# Arginines and an Exposed Edge: A Study in Interface Recognition

A protein surface that mixes positive charge with greasy patches poses a double problem. Arginines call for negative partners or for side chains that can lie along them, while exposed phenylalanine, valine and proline call for nonpolar cover. This study follows a three-layered version of that problem on a YfiR family protein from Ideonella, using a 63-residue helical minibinder. Structures and outcomes alike are computed, not measured at the bench, so whether any of these designs truly binds is unknown.

Target sequence: MRSVFFIATPPAPPHGRWTGVAIALLGLSPWAQAGTPLAAAESEFAPAEVVSRIVAYTRWPGEPRPLVACISRQADDTAALLARLQAPEAPRPLVARDIAVDTAVPSTCDLVYFMGWTPARQQAALRDLAQRPVLTIGPGADFCSDGGMFCLDSRSDGTHFEVNLDAVARSGLRVHPQVLRLARLGGRTG

Starting binder sequence: MSEEEELKESLKILLEAIDKGDDIEAKIAYRLIIMAYSNKEIIEGLSEKEKEKVKKFEKKHFF

The binder meets three regions of the target. Its first helix faces R59, H176, P177 and R181. Its second helix covers L165, V175 and P177 and reaches M1 and R2. Its third and fourth helices hold the target's N-terminal stretch, mainly V4 and F5. Each step below tests edits on the working design, meaning the best-ranked design so far.

## 1. Positions 55 and 62

The edits are K to F at position 55 and F to L at position 62, both in the fourth helix. Predicted binding is reduced, and the working design stays as it was. Binder K55 had packed against target F5 and F6, and F62 against M1; neither replacement keeps a steady contact. The pose also shifts, costing Y30 its hydrogen bond to the V4 backbone and I34 its hold on M1. An aromatic side chain might seem a natural match for two phenylalanines, but in this pose it does not reach them.

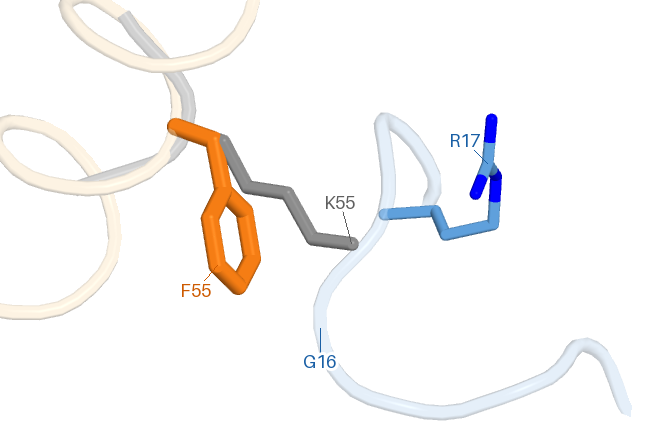
K to F at position 55, with the old side chain in gray, the new one in orange and target residues G16 and R17 in blue. Here and below, any dashes link polar atoms that lie close in one sampled model; the text follows the consensus of the predictions, so the two can differ.

## 2. Positions 32 and 58

This step combines L to Y at position 32, in the second helix, with E to R at position 58, in the fourth. The pair ranks far worse and is not carried forward. L32 sits on target L165, V175 and P177, while the E58 side chain hydrogen-bonds to the backbone of V4 and F5. With both replaced, the model no longer settles on a reliable pose, so the new contacts cannot be read. One plausible factor is that arginine, opposite in charge to glutamate, cannot take over E58's hydrogen bonds.

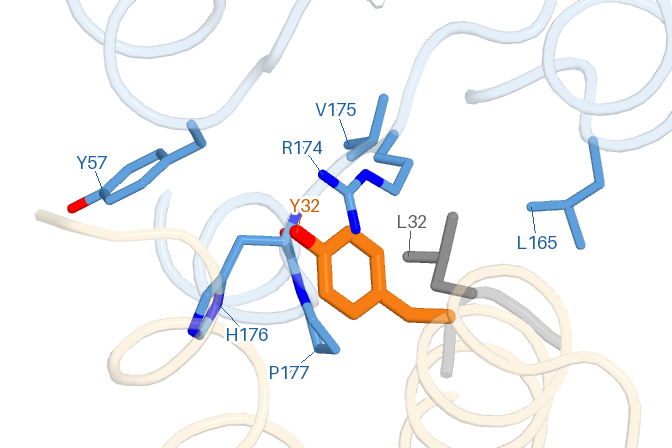
L to Y at position 32, with target residues L165, V175 and P177 among those drawn.

## 3. Positions 10 and 58

Here S becomes T at position 10, in the first helix, and E becomes S at position 58. The calculation strongly disfavors the pair, and the working design is kept. S10 hydrogen-bonds to target H176 and packs on P177; E58 again holds V4 and F5. The prediction once more gives no dependable placement, so the loss cannot be divided between the edits. Serine is much shorter than glutamate and probably cannot span the same distance to the target's N-terminal stretch.

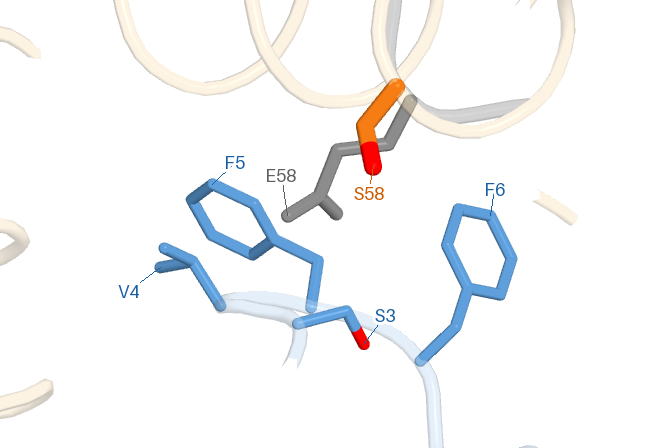
E to S at position 58, with target residues S3, V4, F5 and F6 drawn.

## 4. Positions 6 and 34

The edits are E to K at position 6, in the first helix, and I to N at position 34, in the second. Predicted affinity falls sharply, and neither edit is kept. E6 had formed a salt bridge with target R59; K6 loses it but still touches H176, to which its backbone stays hydrogen-bonded. I34 had packed on M1 and R2, and N34 has no steady contact. The pose shifts, and N39 loses its hydrogen bond to R2. Asparagine's polar side chain is likely a poor substitute for isoleucine's nonpolar packing, though the two edits cannot be separated.

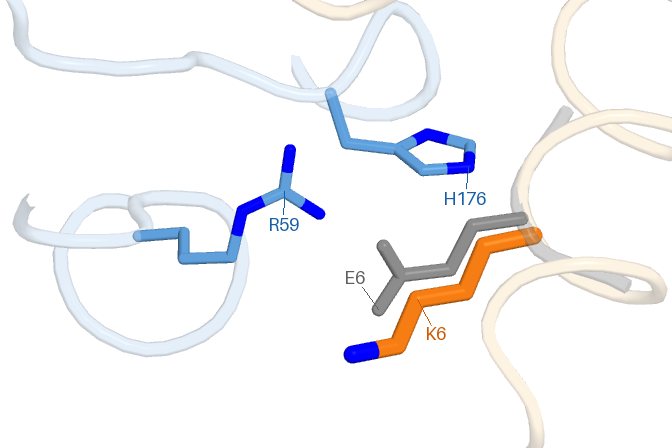
E to K at position 6, beside target residues R59 and H176.

## 5. Positions 13 and 22

I to Q at position 13, in the first helix, is joined by D to L at position 22, in the loop that follows. The combination is predicted to be severely damaging, so the working design does not change. I13 had packed on target P177, Q178 and R181, and D22 had formed a salt bridge with R184. No trustworthy pose emerges for the variant. Leucine carries no charge, so R184 probably loses a partner, but how much each edit contributes is unknown.

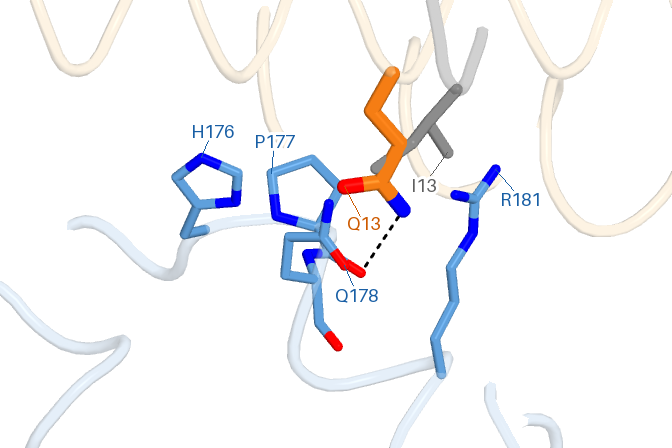
I to Q at position 13, with target residues P177, Q178 and R181 among those drawn.

## 6. Positions 6 and 22

This step pairs E to Q at position 6 with D to A at position 22. The variant ranks worse and is set aside. Q6 keeps its packing and backbone hydrogen bond at H176 but loses the salt bridge with R59. A22 makes no steady contact, so the bridge to R184 goes too. Elsewhere, R31 loses its salt bridge with D166, while Y30 gains packing on M1. Losing charge pairs with the target's arginines is a reasonable explanation, and at position 22 it also fits the leucine variant.

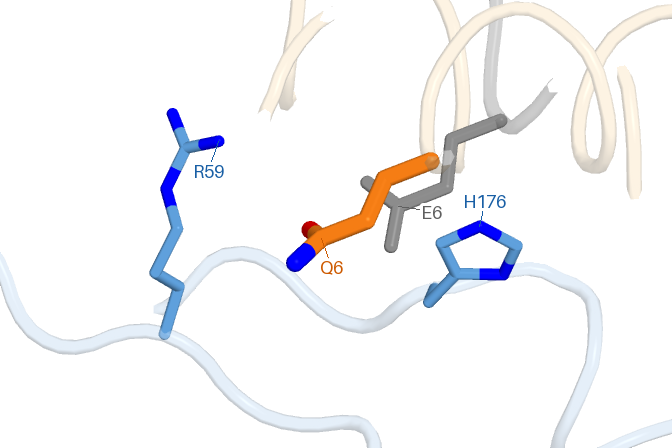
E to Q at position 6, beside target residues R59 and H176.

## 7. Positions 30 and 58

Y to F at position 30, in the second helix, is tried with E to F at position 58. Predicted binding is greatly reduced, and the working design stands. Y30's side chain had hydrogen-bonded to the backbone of V4; F30 only grazes L26. F58 abandons the V4 to F6 stretch and packs on W18 instead. The pose moves, and I34 loses its contacts with M1 and R2. Phenylalanine has no polar group in its side chain, so neither edit can restore the hydrogen bonds it removes, which may explain much of the loss.

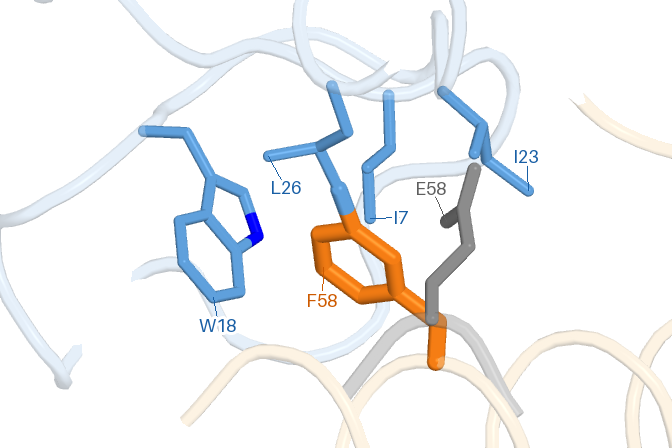
E to F at position 58, with target residues W18 and L26 among those drawn.

## 8. Positions 6 and 63

The edits are E to R at position 6 and F to Q at position 63, the binder's last residue. Predicted binding is improved, and both edits enter the working design. R6 gives up the salt bridge and places like charge near R59, yet it packs on both R59 and H176 and keeps its backbone hydrogen bond to H176. F63 had packed on S3, F6 and A8; Q63 has no steady contact. E58 gains a hydrogen bond to S3, while I13 loses packing on R181. Arginine's long side chain may offset the charge clash by packing, but the gain belongs to the pair.

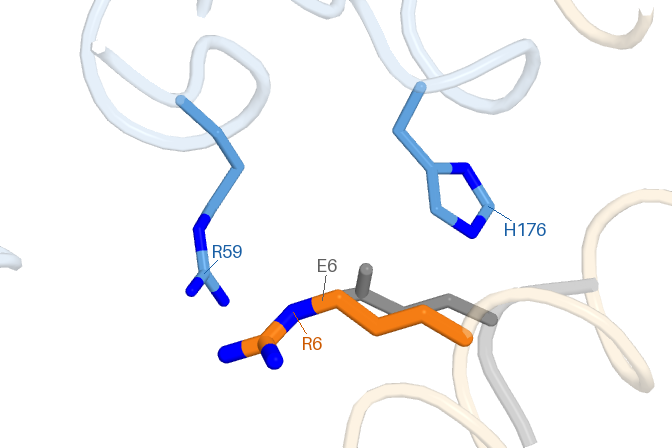
E to R at position 6, beside target residues R59 and H176.

## 9. Positions 6 and 13

Now R becomes D at position 6 and I becomes L at position 13. The pair ranks far worse, and R6 and I13 remain. On paper the contacts look respectable: D6 forms a salt bridge with R59 and still packs on H176, while L13 packs on P177, Q178 and also R181. The one listed loss elsewhere is E3's salt bridge with R59. These contacts do not explain so large a fall.

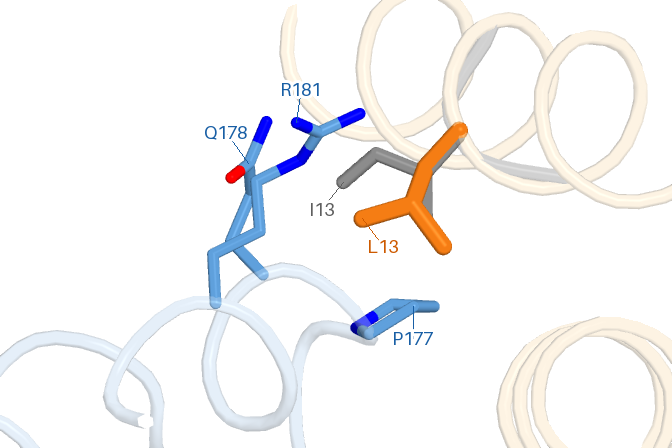
I to L at position 13, with target residues P177, Q178 and R181 drawn.

## 10. Positions 6 and 9

R to M at position 6 comes with E to H at position 9, one turn along the first helix. This, too, is strongly disfavored by the calculation, and the working design is unchanged. M6 still packs on H176 but loses R59 and the backbone hydrogen bond. H9 exchanges packing on H176 for a hydrogen bond to Q178, and the pose shifts. Uncharged methionine probably engages the charged R59 less well, though H9 may share the blame.

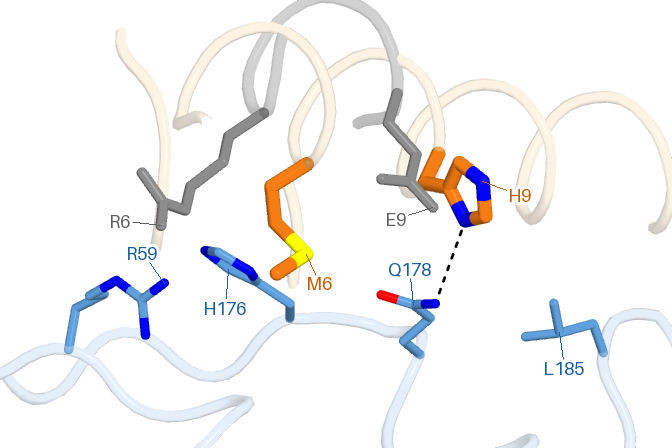
R to M at position 6 and E to H at position 9, with target residues R59, H176 and Q178 among those drawn.

## 11. Positions 24 and 43

Two isoleucines become leucines, at position 24 in the second helix and position 43 in the third. The variant ranks worse and is not adopted. L24 gains packing on target L26 and G27, and L43 keeps the contacts of I43 with V4 and F5. M35 also gains a backbone hydrogen bond to R174, although R6 loses its packing on R59. The contacts are mostly kept or gained, so they leave the result largely unexplained.

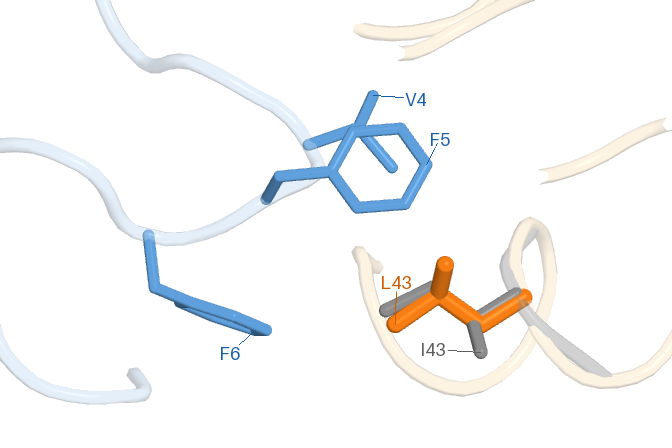
I to L at position 43, with target residues V4, F5 and F6 drawn.

## 12. Positions 12 and 25

The edits are K to R at position 12, in the first helix, and E to R at position 25, in the second. Predicted affinity rises, and both are carried forward. K12 had no steady contact, and R12 only brushes R181. The clearer change is at position 25, where E25 had merely skimmed L180: the R25 side chain hydrogen-bonds to the L180 backbone and packs on L180 and R188. E58 loses its hydrogen bond to S3. Arginine's length and hydrogen-bonding capacity probably help at position 25, but no variant tests it alone.

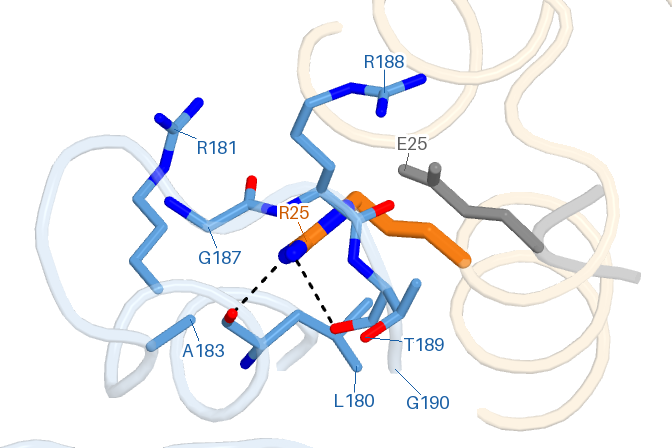
E to R at position 25, with target residues L180 and R188 among those drawn.

## 13. Positions 6 and 32

This step makes two modest-looking edits, R to K at position 6 and L to I at position 32. Together they are predicted to be highly damaging, and the working design is retained. R6 had packed on R59 and H176, and L32 on L165, V175 and P177. The model cannot place the variant with confidence, so there are no new contacts to compare. Charge at position 6 and nonpolar character at position 32 are both preserved, so neither property accounts for the loss.

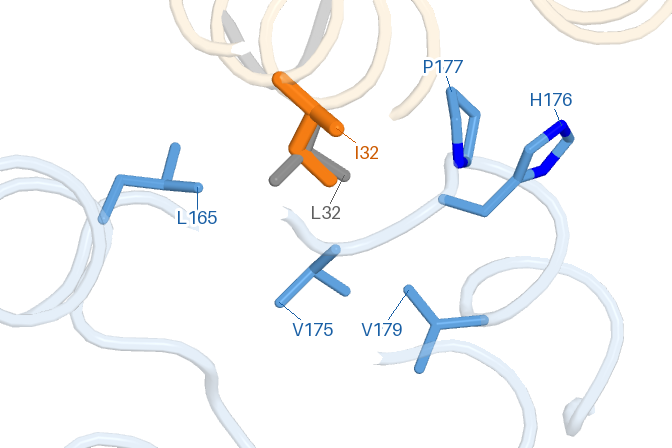
L to I at position 32, with target residues L165, V175 and P177 among those drawn.

## 14. Positions 10 and 20

S to A at position 10 and K to A at position 20 both shorten side chains of the first helix. The pair ranks better and becomes part of the working design. A10 loses the hydrogen bond to H176 but packs on both H176 and P177. Neither K20 nor A20 has a steady contact, and the pose shifts somewhat. A small nonpolar side chain plausibly suits the space beside P177, although the contribution of position 20 is not isolated.

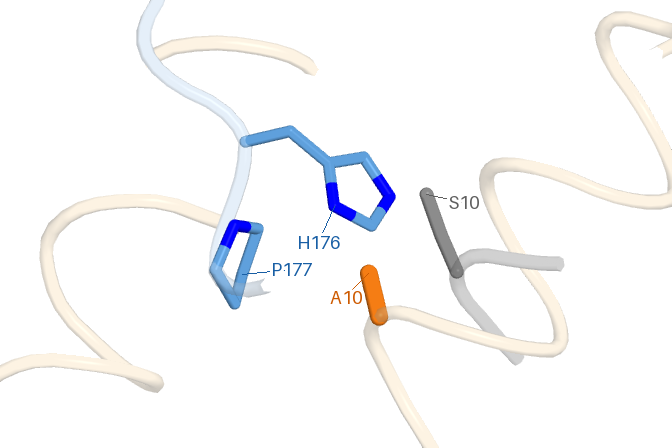
S to A at position 10, beside target residues H176 and P177.

## 15. Positions 6 and 10

R to Q at position 6 is combined with A to N at position 10. Predicted binding is reduced, and the working design keeps R6 and A10. The new polar contacts are plentiful: Q6 hydrogen-bonds to H176, and N10 to H176 and the backbone of Q178. But Q6 no longer packs on R59, and E3 loses its salt bridge with the same arginine. Weaker engagement of the charged R59 may outweigh the added hydrogen bonds.

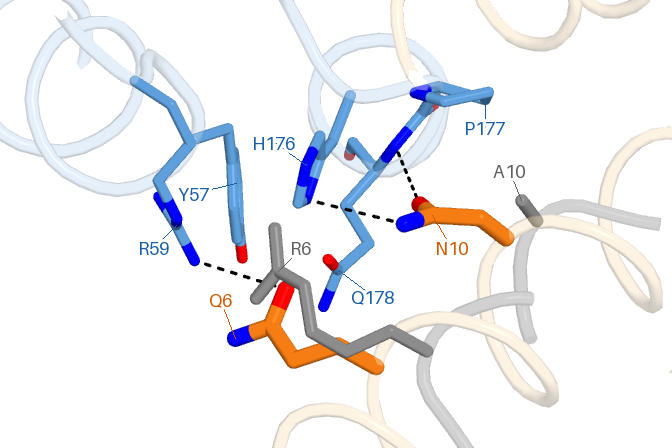
R to Q at position 6 and A to N at position 10, with target residues R59, H176 and Q178 among those drawn.

## 16. Positions 6 and 24

The edits are R to E at position 6 and I to K at position 24. Predicted binding is essentially unchanged, so the working design is not replaced. E6 regains a salt bridge with R59 and keeps the backbone hydrogen bond to H176, while E3 loses its own bridge to R59. I24 had only lightly touched P37 and L38, and K24 makes no steady contact. One charge pair appears to replace another, which may be why the balance hardly moves.

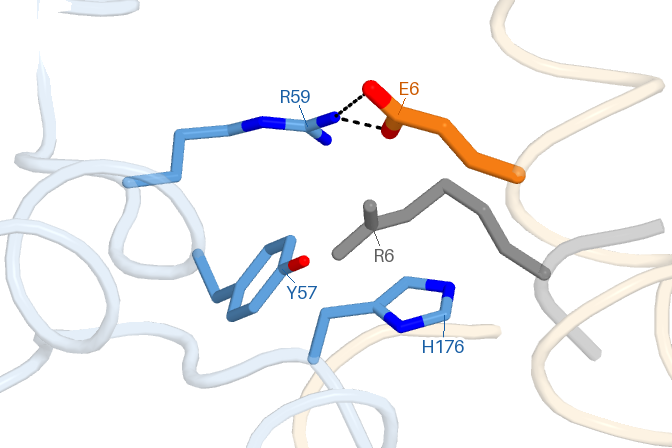
R to E at position 6, with target residues R59 and H176 among those drawn.

## The final design

The best-ranked design is the one reached at step 14. It carries R6, A10, R12, A20, R25 and Q63, ranks far better than the start, and has a confidently predicted interface.

Final binder sequence: MSEEERLKEALRILLEAIDAGDDIRAKIAYRLIIMAYSNKEIIEGLSEKEKEKVKKFEKKHFQ

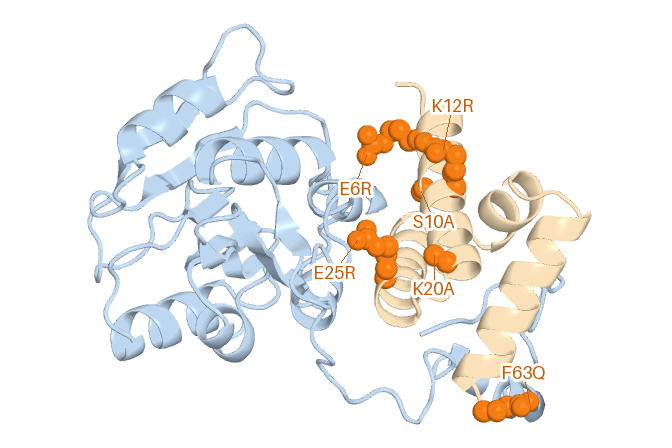
The whole final complex, with the target in pale blue, the binder in pale orange and the side chains that differ from the start as orange spheres.

## What this target wants from a binder

The predictions favor a first helix that engages target R59 while lying close to H176 and P177. At position 6, arginine and glutamate rank about equally in the final setting, whereas lysine, glutamine, methionine and aspartate all appear in losing pairs. Charge alone is therefore no guide there. Position 10 favors small, nonpolar alanine; threonine and asparagine both fare worse in pairs, even though asparagine adds hydrogen bonds.

In the second helix, L32 covers L165, V175 and P177, and both pairs that replace it lose a reliable pose. I34 appears to want a nonpolar side chain near M1, though asparagine is its only test. Arginine at position 25 is favored for reaching the L180 backbone, with the caveat that it arrives alongside R12.

At the far end, E58 is the most consistent lesson. Arginine, serine and phenylalanine there all belong to strongly losing pairs, so a side chain that can hydrogen-bond to the target's N-terminal stretch looks worth keeping. I43 and K55 supply nonpolar packing on F5, and the single edit tried at each did not help.

What the predictions advise against is trading established contacts for new ones by count alone, or assuming that a similar side chain is a safe swap. Since every step changes two positions, these remain computed tendencies, best tested next by single edits.